# Refining a nanobody against a bacterial DUF2442 domain-containing protein

The site on this bacterial DUF2442 domain-containing protein poses a problem of mixed chemistry. Its strands and loops display aromatic rings, isoleucines and leucines, interspersed with glutamate, lysines and asparagines. A binder has to fit a surface on which some groups gain from shedding water while their neighbors pay a price for it.

Target sequence: MKYPRINYIEILENYKIFVIFNNGQIKIYSVSNLLNEKPFTAFRDKNLFLNAKKEQNGYGIIWNDEIDISEYEIWKNGKNIINLKNL

Starting nanobody sequence: DVQLVESGGGLVQPGGSLRLSCAASGRTADINAIGWFRQAPGKAREFVVAIVITRGNSDAVSLEGRFTISRDNAKNTVYLQINSLRPEDTAVYYCASINIYLGDDPDPPSVKLYWGQGTLVTVSS

Predicted complex (target, then binder):
């Protein structure tokens, strides 16, 4: 199955990420449960975590050459907030 | 609570342009995004464009290029510029604020929407 691509990201407090997908769905994704797993232990440096970039085609979130999270992971495990196209 | 007031609607000819305003008041520090929506007679409300307003950022999220959204940071006001108006753009235009409240883990985030009353745009010769 194809999953929506990421349109927009913003880092929030408490290791949460605000994500808008191209189908209008807004999700909040938390990396708190990953902080003890390599390579995500690096996020204990908050400056690294804050430097997230959306992959240009929306297939993920990239912090560096070694650390990324796929749009699939965020779609599957992010918490649904609202869908802009279903209000 | 947030209060939103739209203005700037009216009658305009096809091919014209219009700028709508959305003035926010109340607990505006809690707003994460402001979106524009529209509803034509007999149709479902549809999303037009949004601007994300987080700490230190304002980024537009657009699904169509004829609609441009911008923000006046000093006035708590968001603008929708509509160019190349067509008769099918006739609708009531609403702004809405999207206020996201992060919970403490394990509590999920919650969201509150506040809607304006709408402003009518009519595109007709």
């Amino acid at each position: 199955m194809k999953y929506p691509r990421i349109n927009y990201i913003e880092i929030l407090e408490n290791y949460k990420i605000f994500v808008i997908f191209n189908n209008g769905q807004i999700k909040i994704y938390s990396v708190s449960n990953l902080l003890n797993e390599k390579p995500f232990t690096a996020f204990r440096d908050k400056n690294l975590f804050l430097n997230a970039k959306k992959e240009q085609n929306g297939y993920g979130i990239i912090w560096n050459d070694e650390i990324d999270i796929s749009e699939y992971e965020i779609w599957k495990n992010g918490k649904n907030i609202i869908n802009l196209k279903n209000l | 609570d947030v209060q939103l007031v739209e203005s700037g609607g009216g009658l305009v000819q096809p091919g014209g342009s219009l700028r709508l305003s959305c003035a926010a008041s109340g607990r505006t520090a809690d707003i994460n995004a402001i979106g524009w929506f529209r509803q034509a007679p007999g149709k479902a409300r549809e999303f037009v464009v949004a601007i994300v307003i987080t700490r230190g950022n304002s980024d537009a999220v657009s699904l169509e290029g004829r609609f441009t959204i911008s923000r006046d940071n000093a006035k708590n006001t968001v603008y929708l510029q509509i160019n190349s108006l067509r008769p099918e753009d006739t609708a009531v235009y609403y702004c809405a604020s999207i206020n996201i409240y992060l919970g403490d883990d394990p509590d999920p985030p919650s969201v509150k929407l506040y809607w304006g009353q709408g402003t009518l745009v009519t595109v007709s010769s």

All structures and effects on binding described here are computed, not measured. Numbering runs sequentially along each chain and follows no antibody scheme. Target residues are always identified as such, and all others belong to the nanobody, either to its framework or to its loops CDR1, CDR2 and CDR3. Each mutant is built from and compared with the reference, the best design so far, and its replacements are carried forward only if it becomes the new reference.

1. Serine in place of Thr54 and glutamine in place of Asn57, both in CDR2, are predicted to be neutral. Serine keeps threonine's hydrogen bond to target Glu10 but, lacking the methyl group, gives up the packing against it. Position 57 has no lasting contact in either form. The starting design remains the reference.

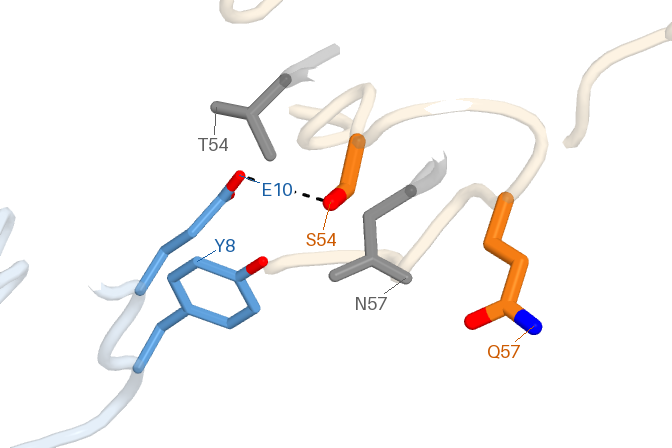
Serine in place of Thr54 and glutamine in place of Asn57, with old side chains gray, new ones orange, and target Tyr8 and Glu10 blue. These views use one predicted model apiece and draw its polar contacts as dashes; the text goes by what most predictions agree on, which may be fewer bonds.

2. Asparagine in place of Arg55 in CDR2, with leucine in place of Ile100 in CDR3, is predicted to be strongly deleterious. Position 55 loses a faint contact with target Glu10. The nanobody also docks differently, so that position 100 leaves target Phe18 and Ile81 for target Leu84. Leucine and isoleucine branch differently and need not fit the same space, but either replacement could be responsible.

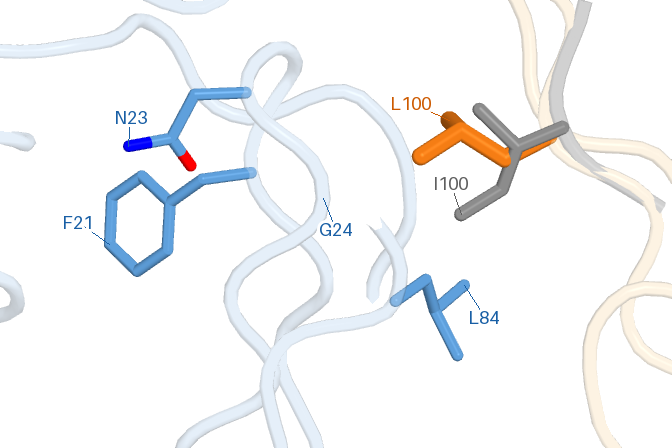
Leucine in place of Ile100, with the old binder overlaid on the new pose, near target Phe21, Asn23, Gly24 and Leu84.

3. For serine in place of Thr54 with phenylalanine in place of Leu113 in CDR3, the prediction is strongly deleterious. Ser54 here lacks the hydrogen bond to target Glu10. Phe113 keeps leucine's contact with target Leu87 and reaches target Ile82, which Ile98 and Val111 no longer touch. The larger ring may crowd out these neighbors, although it is not tested alone.

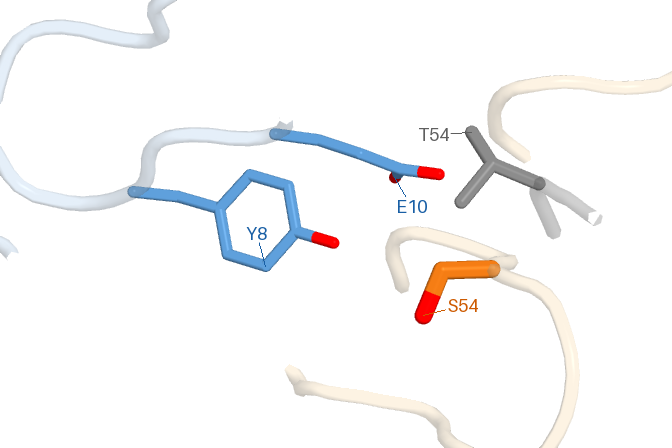
Serine in place of Thr54, beside target Tyr8 and Glu10.

4. Leucine in place of Gly103 and threonine in place of Asp105 are predicted to be deleterious. In this stretch of CDR3, Asp105's salt bridge to target Lys16 disappears, and the new leucine only grazes that lysine. Glycine makes no steady contact, but it allows backbone shapes that leucine disfavors, so the cost may lie in loop geometry.

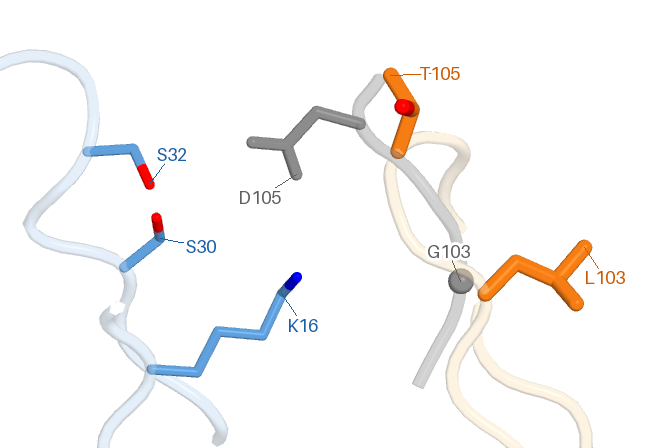
Leucine in place of Gly103 and threonine in place of Asp105, with target Lys16, Ser30 and Ser32.

5. Leucine in place of Asn99 has a neutral predicted effect. Neither side chain engages the target from this CDR3 position, and adjacent Ile98 slips off target Ile82. Added hydrophobic surface presumably earns little without a partner to cover.

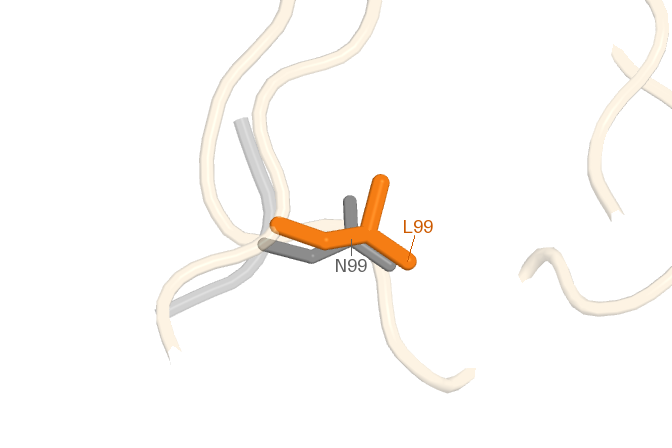
Leucine in place of Asn99, with no target residue near enough to show.

6. Alanine in place of Thr54 is predicted to be neutral. The hydrogen bond and packing with target Glu10 dwindle to a light touch, while Asp59 no longer sits close to that like charge. The hydrogen bond may be worth little in competition with water, or reduced repulsion may offset its loss.

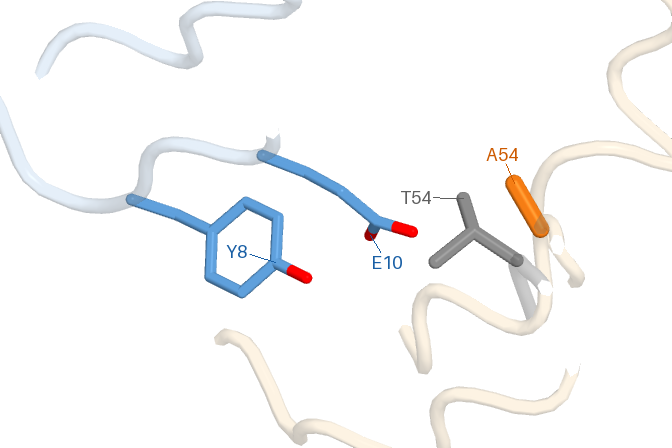
Alanine in place of Thr54, near target Tyr8 and Glu10.

7. Isoleucine in place of Thr54 is predicted to be beneficial. It gives up the hydrogen bond to target Glu10 but still lies against that residue, and it extends to target Leu12 and Phe18. Elsewhere, Asp59 gains a hydrogen bond to target Tyr8, and Ile100 loses contact with target Ile81. Since alanine also removes the hydroxyl and gains nothing, the benefit probably comes from covering more nonpolar surface. This mutant becomes the reference.

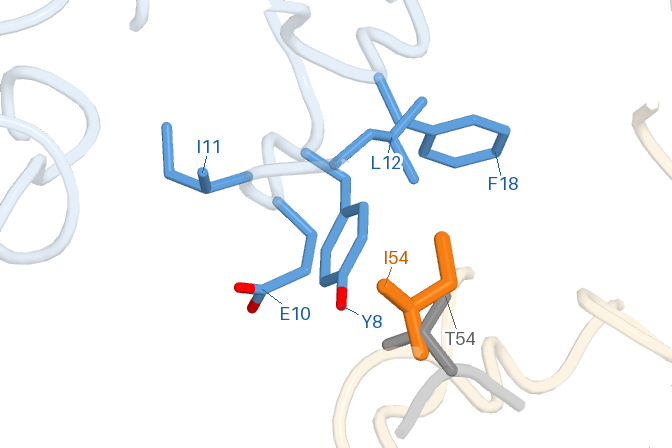
Isoleucine in place of Thr54, among target Tyr8, Glu10, Ile11, Leu12 and Phe18.

8. With aspartate in place of Leu113, the predicted effect is strongly deleterious. Leucine rests against target Leu87, which aspartate hardly reaches. Distant contacts also rearrange, with Ile54 losing target Leu12 and Val61 losing target Tyr8. A likely cause is the cost of putting a carboxylate beside nonpolar groups that cannot substitute for its water.

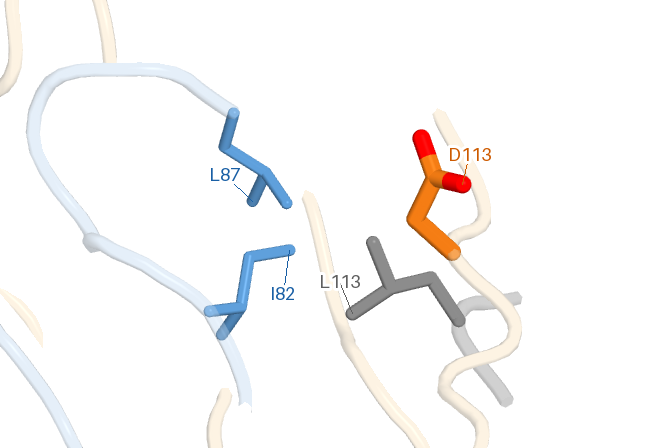
Aspartate in place of Leu113, beside target Ile82 and Leu87.

9. Aspartates in place of both Leu102 and Val111 in CDR3 are predicted to be strongly deleterious. Position 102 gains a salt bridge to target Lys16 but lets go of target Leu12 and Glu13, while position 111 nearly loses target Ile81. Asp104 also takes over Asp105's pairing with the lysine. The new ion pairs apparently cannot repay the lost packing, though the two replacements cannot be judged separately.

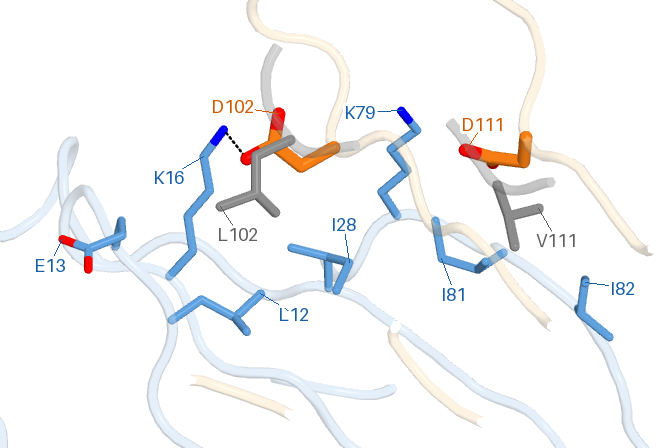
Aspartates in place of Leu102 and Val111, with target residues including Leu12, Lys16 and Ile81.

10. Lysine in place of Asn57, together with valine in place of Pro109 in CDR3, is predicted to be beneficial. In the current reference Asn57 hydrogen-bonds to target Glu10, and lysine turns this into a salt bridge. Valine covers target Ile28, Lys79 and Ile81 as proline does. Arg55 also reaches target Leu50, and Asp105 hydrogen-bonds to target Ser32. Charge pairing, a less constrained loop or both may explain the gain. Both replacements enter the reference.

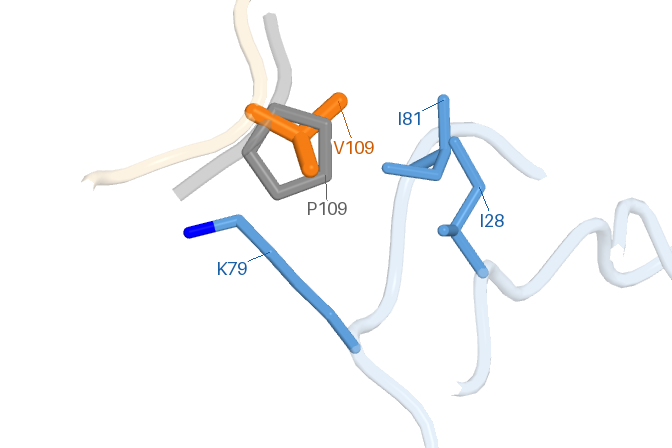
Valine in place of Pro109, alongside target Ile28, Lys79 and Ile81.

11. The prediction for glycine in place of Ala29 is neutral. This CDR1 position has no persistent contact with the target before or after, so the interface seems to have little use for its methyl group.

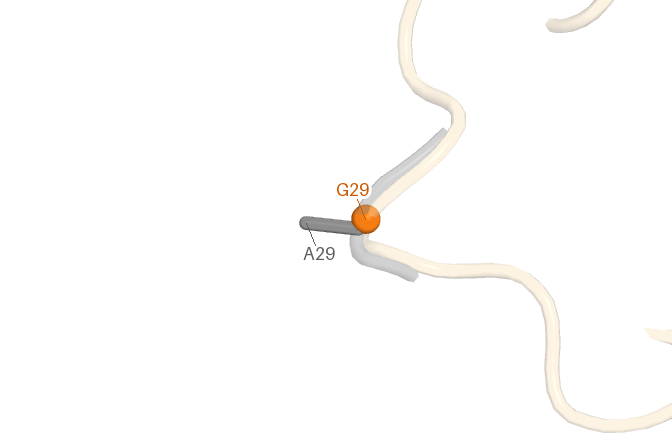
Glycine in place of Ala29, with no target residue close enough to draw.

12. Phenylalanine in place of Arg55 and glutamate in place of Leu102 are predicted to be strongly deleterious. Arg55 by now forms a salt bridge with target Glu10 and touches target Ile11 and Leu50. Phenylalanine abandons these for target Leu12 and Glu13, which position 102 vacates as its glutamate pairs with target Lys16. As in mutant 9, an acid at 102 finds the lysine without rescuing the design, but the lost arginine may matter too.

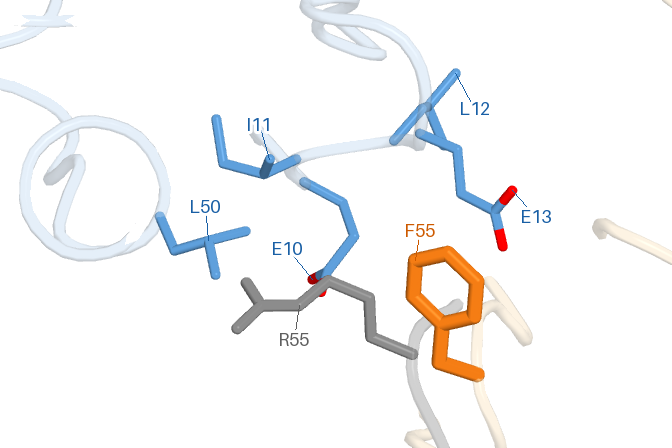
Phenylalanine in place of Arg55, with target Glu10, Ile11, Leu12, Glu13 and Leu50.

13. Valine in place of Leu113 is predicted to be neutral. The shorter side chain no longer reaches target Leu87, so this particular contact appears dispensable. That sharpens the lesson of mutant 8: aspartate's penalty probably stems more from the charge it introduces than from the packing it removes.

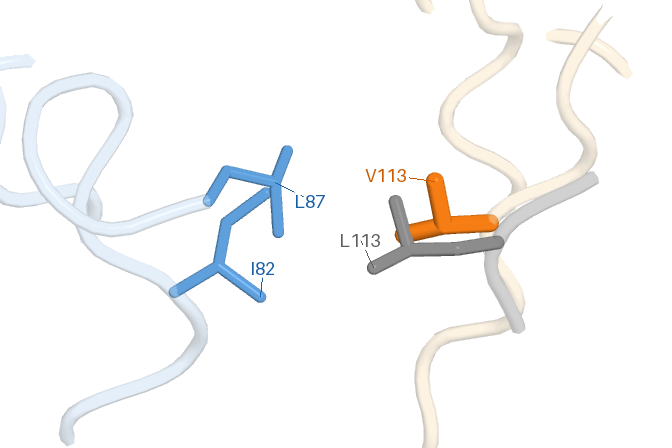
Valine in place of Leu113, near target Ile82 and Leu87.

14. Isoleucine in place of Asp59 in CDR2 comes out neutral in the prediction. It stays against target Tyr8, losing both the hydrogen bond to it and the like-charge approach to target Glu10. The nanobody shifts, bringing Ile31 onto target Phe18 and taking Ile54 off target Leu12. Gains and losses plausibly cancel.

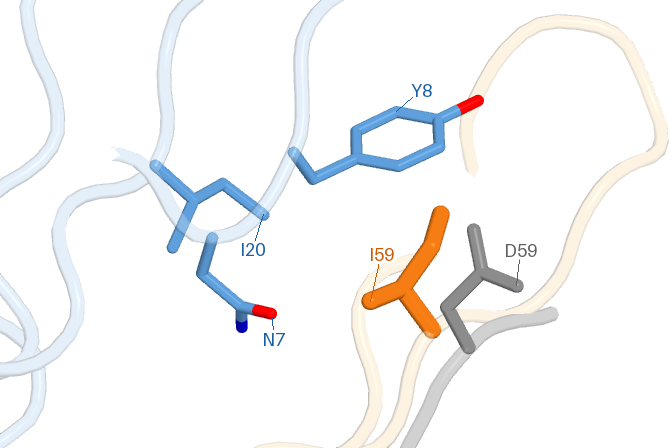
Isoleucine in place of Asp59, with the old binder overlaid on the new pose, near target Asn7, Tyr8 and Ile20.

15. Serine in place of Asp104 with glutamate in place of Val109 is predicted to be deleterious. Position 104, previously free, gains a backbone hydrogen bond with target Lys16. Glutamate, however, keeps none of valine's contacts with target Ile28, Lys79 and Ile81. A charged side chain withdrawing from this largely nonpolar patch is a plausible cause, though the serine's share is unknown.

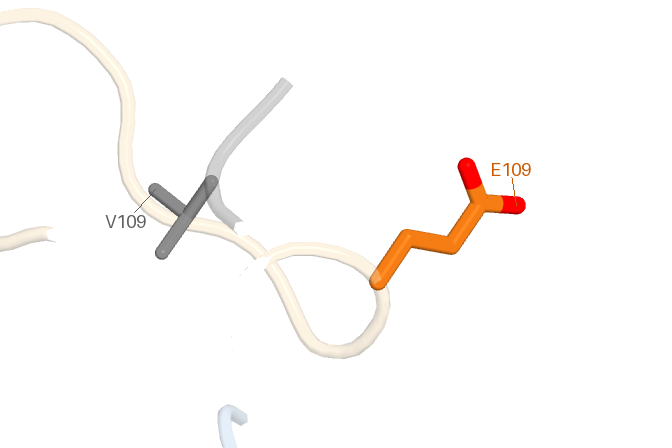
Glutamate in place of Val109, with the old binder overlaid on the new pose and no target residue near enough to show.

16. For isoleucine in place of Ala33 in CDR1, the predicted effect is beneficial. Alanine makes no steady contact and isoleucine only brushes target Phe18 and Ile26, so direct contact explains little. The larger side chain may instead reposition its surroundings: Ile31 settles onto target Leu12 and Phe18, and Arg55 trades some packing for a hydrogen bond to the backbone of target Ile11. This mutant becomes the reference.

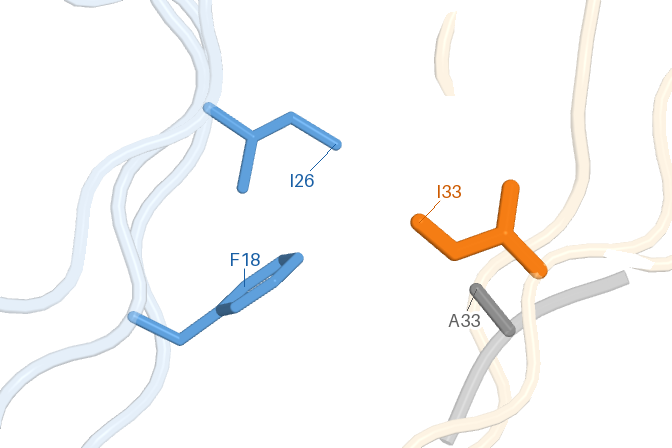
Isoleucine in place of Ala33, near target Phe18 and Ile26.

17. Proline in place of Val52 in CDR2 and histidine in place of Leu113 are predicted to be strongly deleterious. Their own contacts do not explain this, since position 52 still meets target Tyr8 and Phe18, and position 113 still meets target Leu87. However, Arg55 loses its salt bridge to target Glu10, and Asp59 and Ser62 lose hydrogen bonds to target Tyr8 and Asn7, respectively. Proline may distort CDR2, and histidine may be too polar or bulky for its setting.

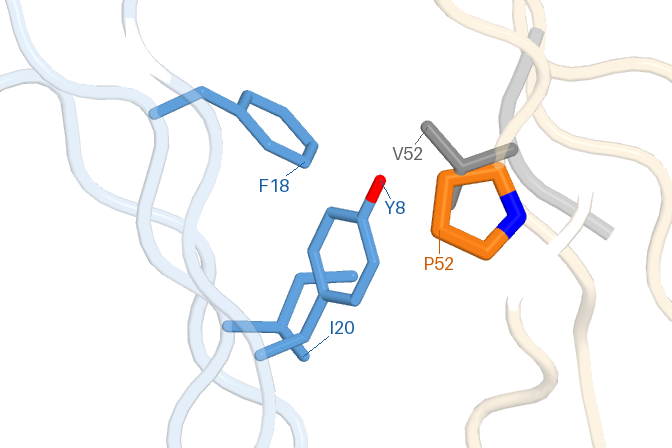
Proline in place of Val52, beside target Tyr8, Phe18 and Ile20.

18. Serine in place of Asp105 is predicted to be neutral. The salt bridge to target Lys16 vanishes with no new contact to offset it, perhaps because water serves these charges about as well as they serve each other. Losing the same bridge is therefore unlikely to explain mutant 4 by itself. The reference keeps its aspartate.

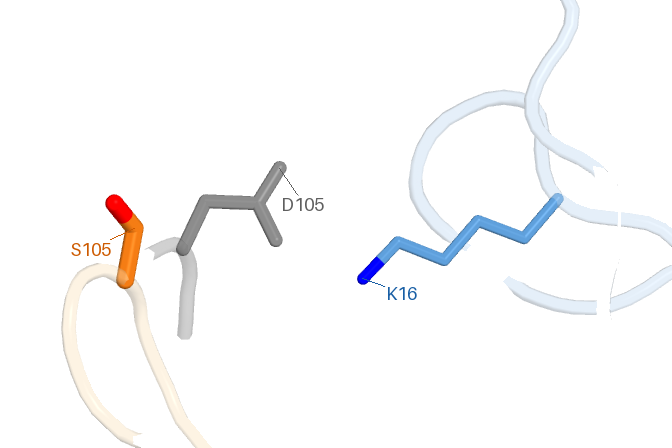
Serine in place of Asp105, with target Lys16.

The best design overall is mutant 16, which carries isoleucines in place of Ala33 and Thr54, lysine in place of Asn57 and valine in place of Pro109. Together these replacements are predicted to be strongly beneficial relative to the start, and the interface is modelled with confidence.

Final nanobody sequence: DVQLVESGGGLVQPGGSLRLSCAASGRTADINIIGWFRQAPGKAREFVVAIVIIRGKSDAVSLEGRFTISRDNAKNTVYLQINSLRPEDTAVYYCASINIYLGDDPDPVSVKLYWGQGTLVTVSS

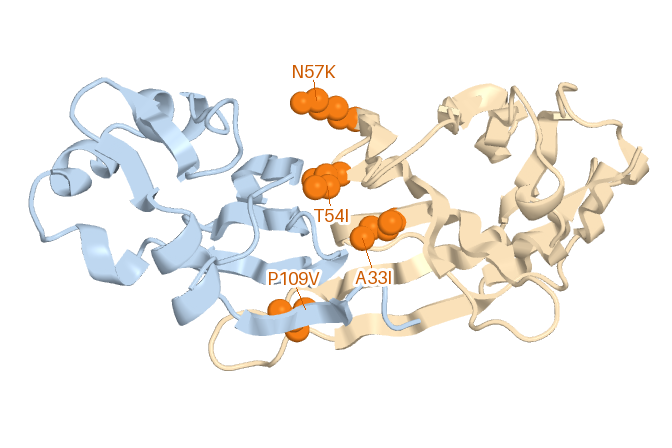
The whole final complex, with the target pale blue, the nanobody pale orange and the side chains that differ from the start as orange spheres.

The predictions favor a binder that covers this target's strands with aliphatic side chains. Ile31, Val52, Ile54, Val61 and Leu102 share target Tyr8, Leu12, Phe18 and Ile20, while Ile100 and Val109 meet target Ile81. Ile98, Leu113 and the framework aromatics Phe37, Phe47 and Trp115 gather around target Ile82, Leu84 and Leu87. The clearest predicted gains come from isoleucine at 54, which widens this coverage, and at 33, which seems to support it indirectly.

Among polar contacts, the favored design places Arg55 and Lys57 beside target Glu10, though neither is tested alone, whereas Asp59 and Asp105 appear replaceable. Position 113 accepts leucine or valine, but aspartate there is strongly disfavored. Paired replacements warn more tentatively against acids at 102, 109 and 111, rings at 113, proline at 52, leucine at 100 or 103, and removing Arg55. Above all, the predictions favor preserving nonpolar packing over trading it for a salt bridge to target Lys16.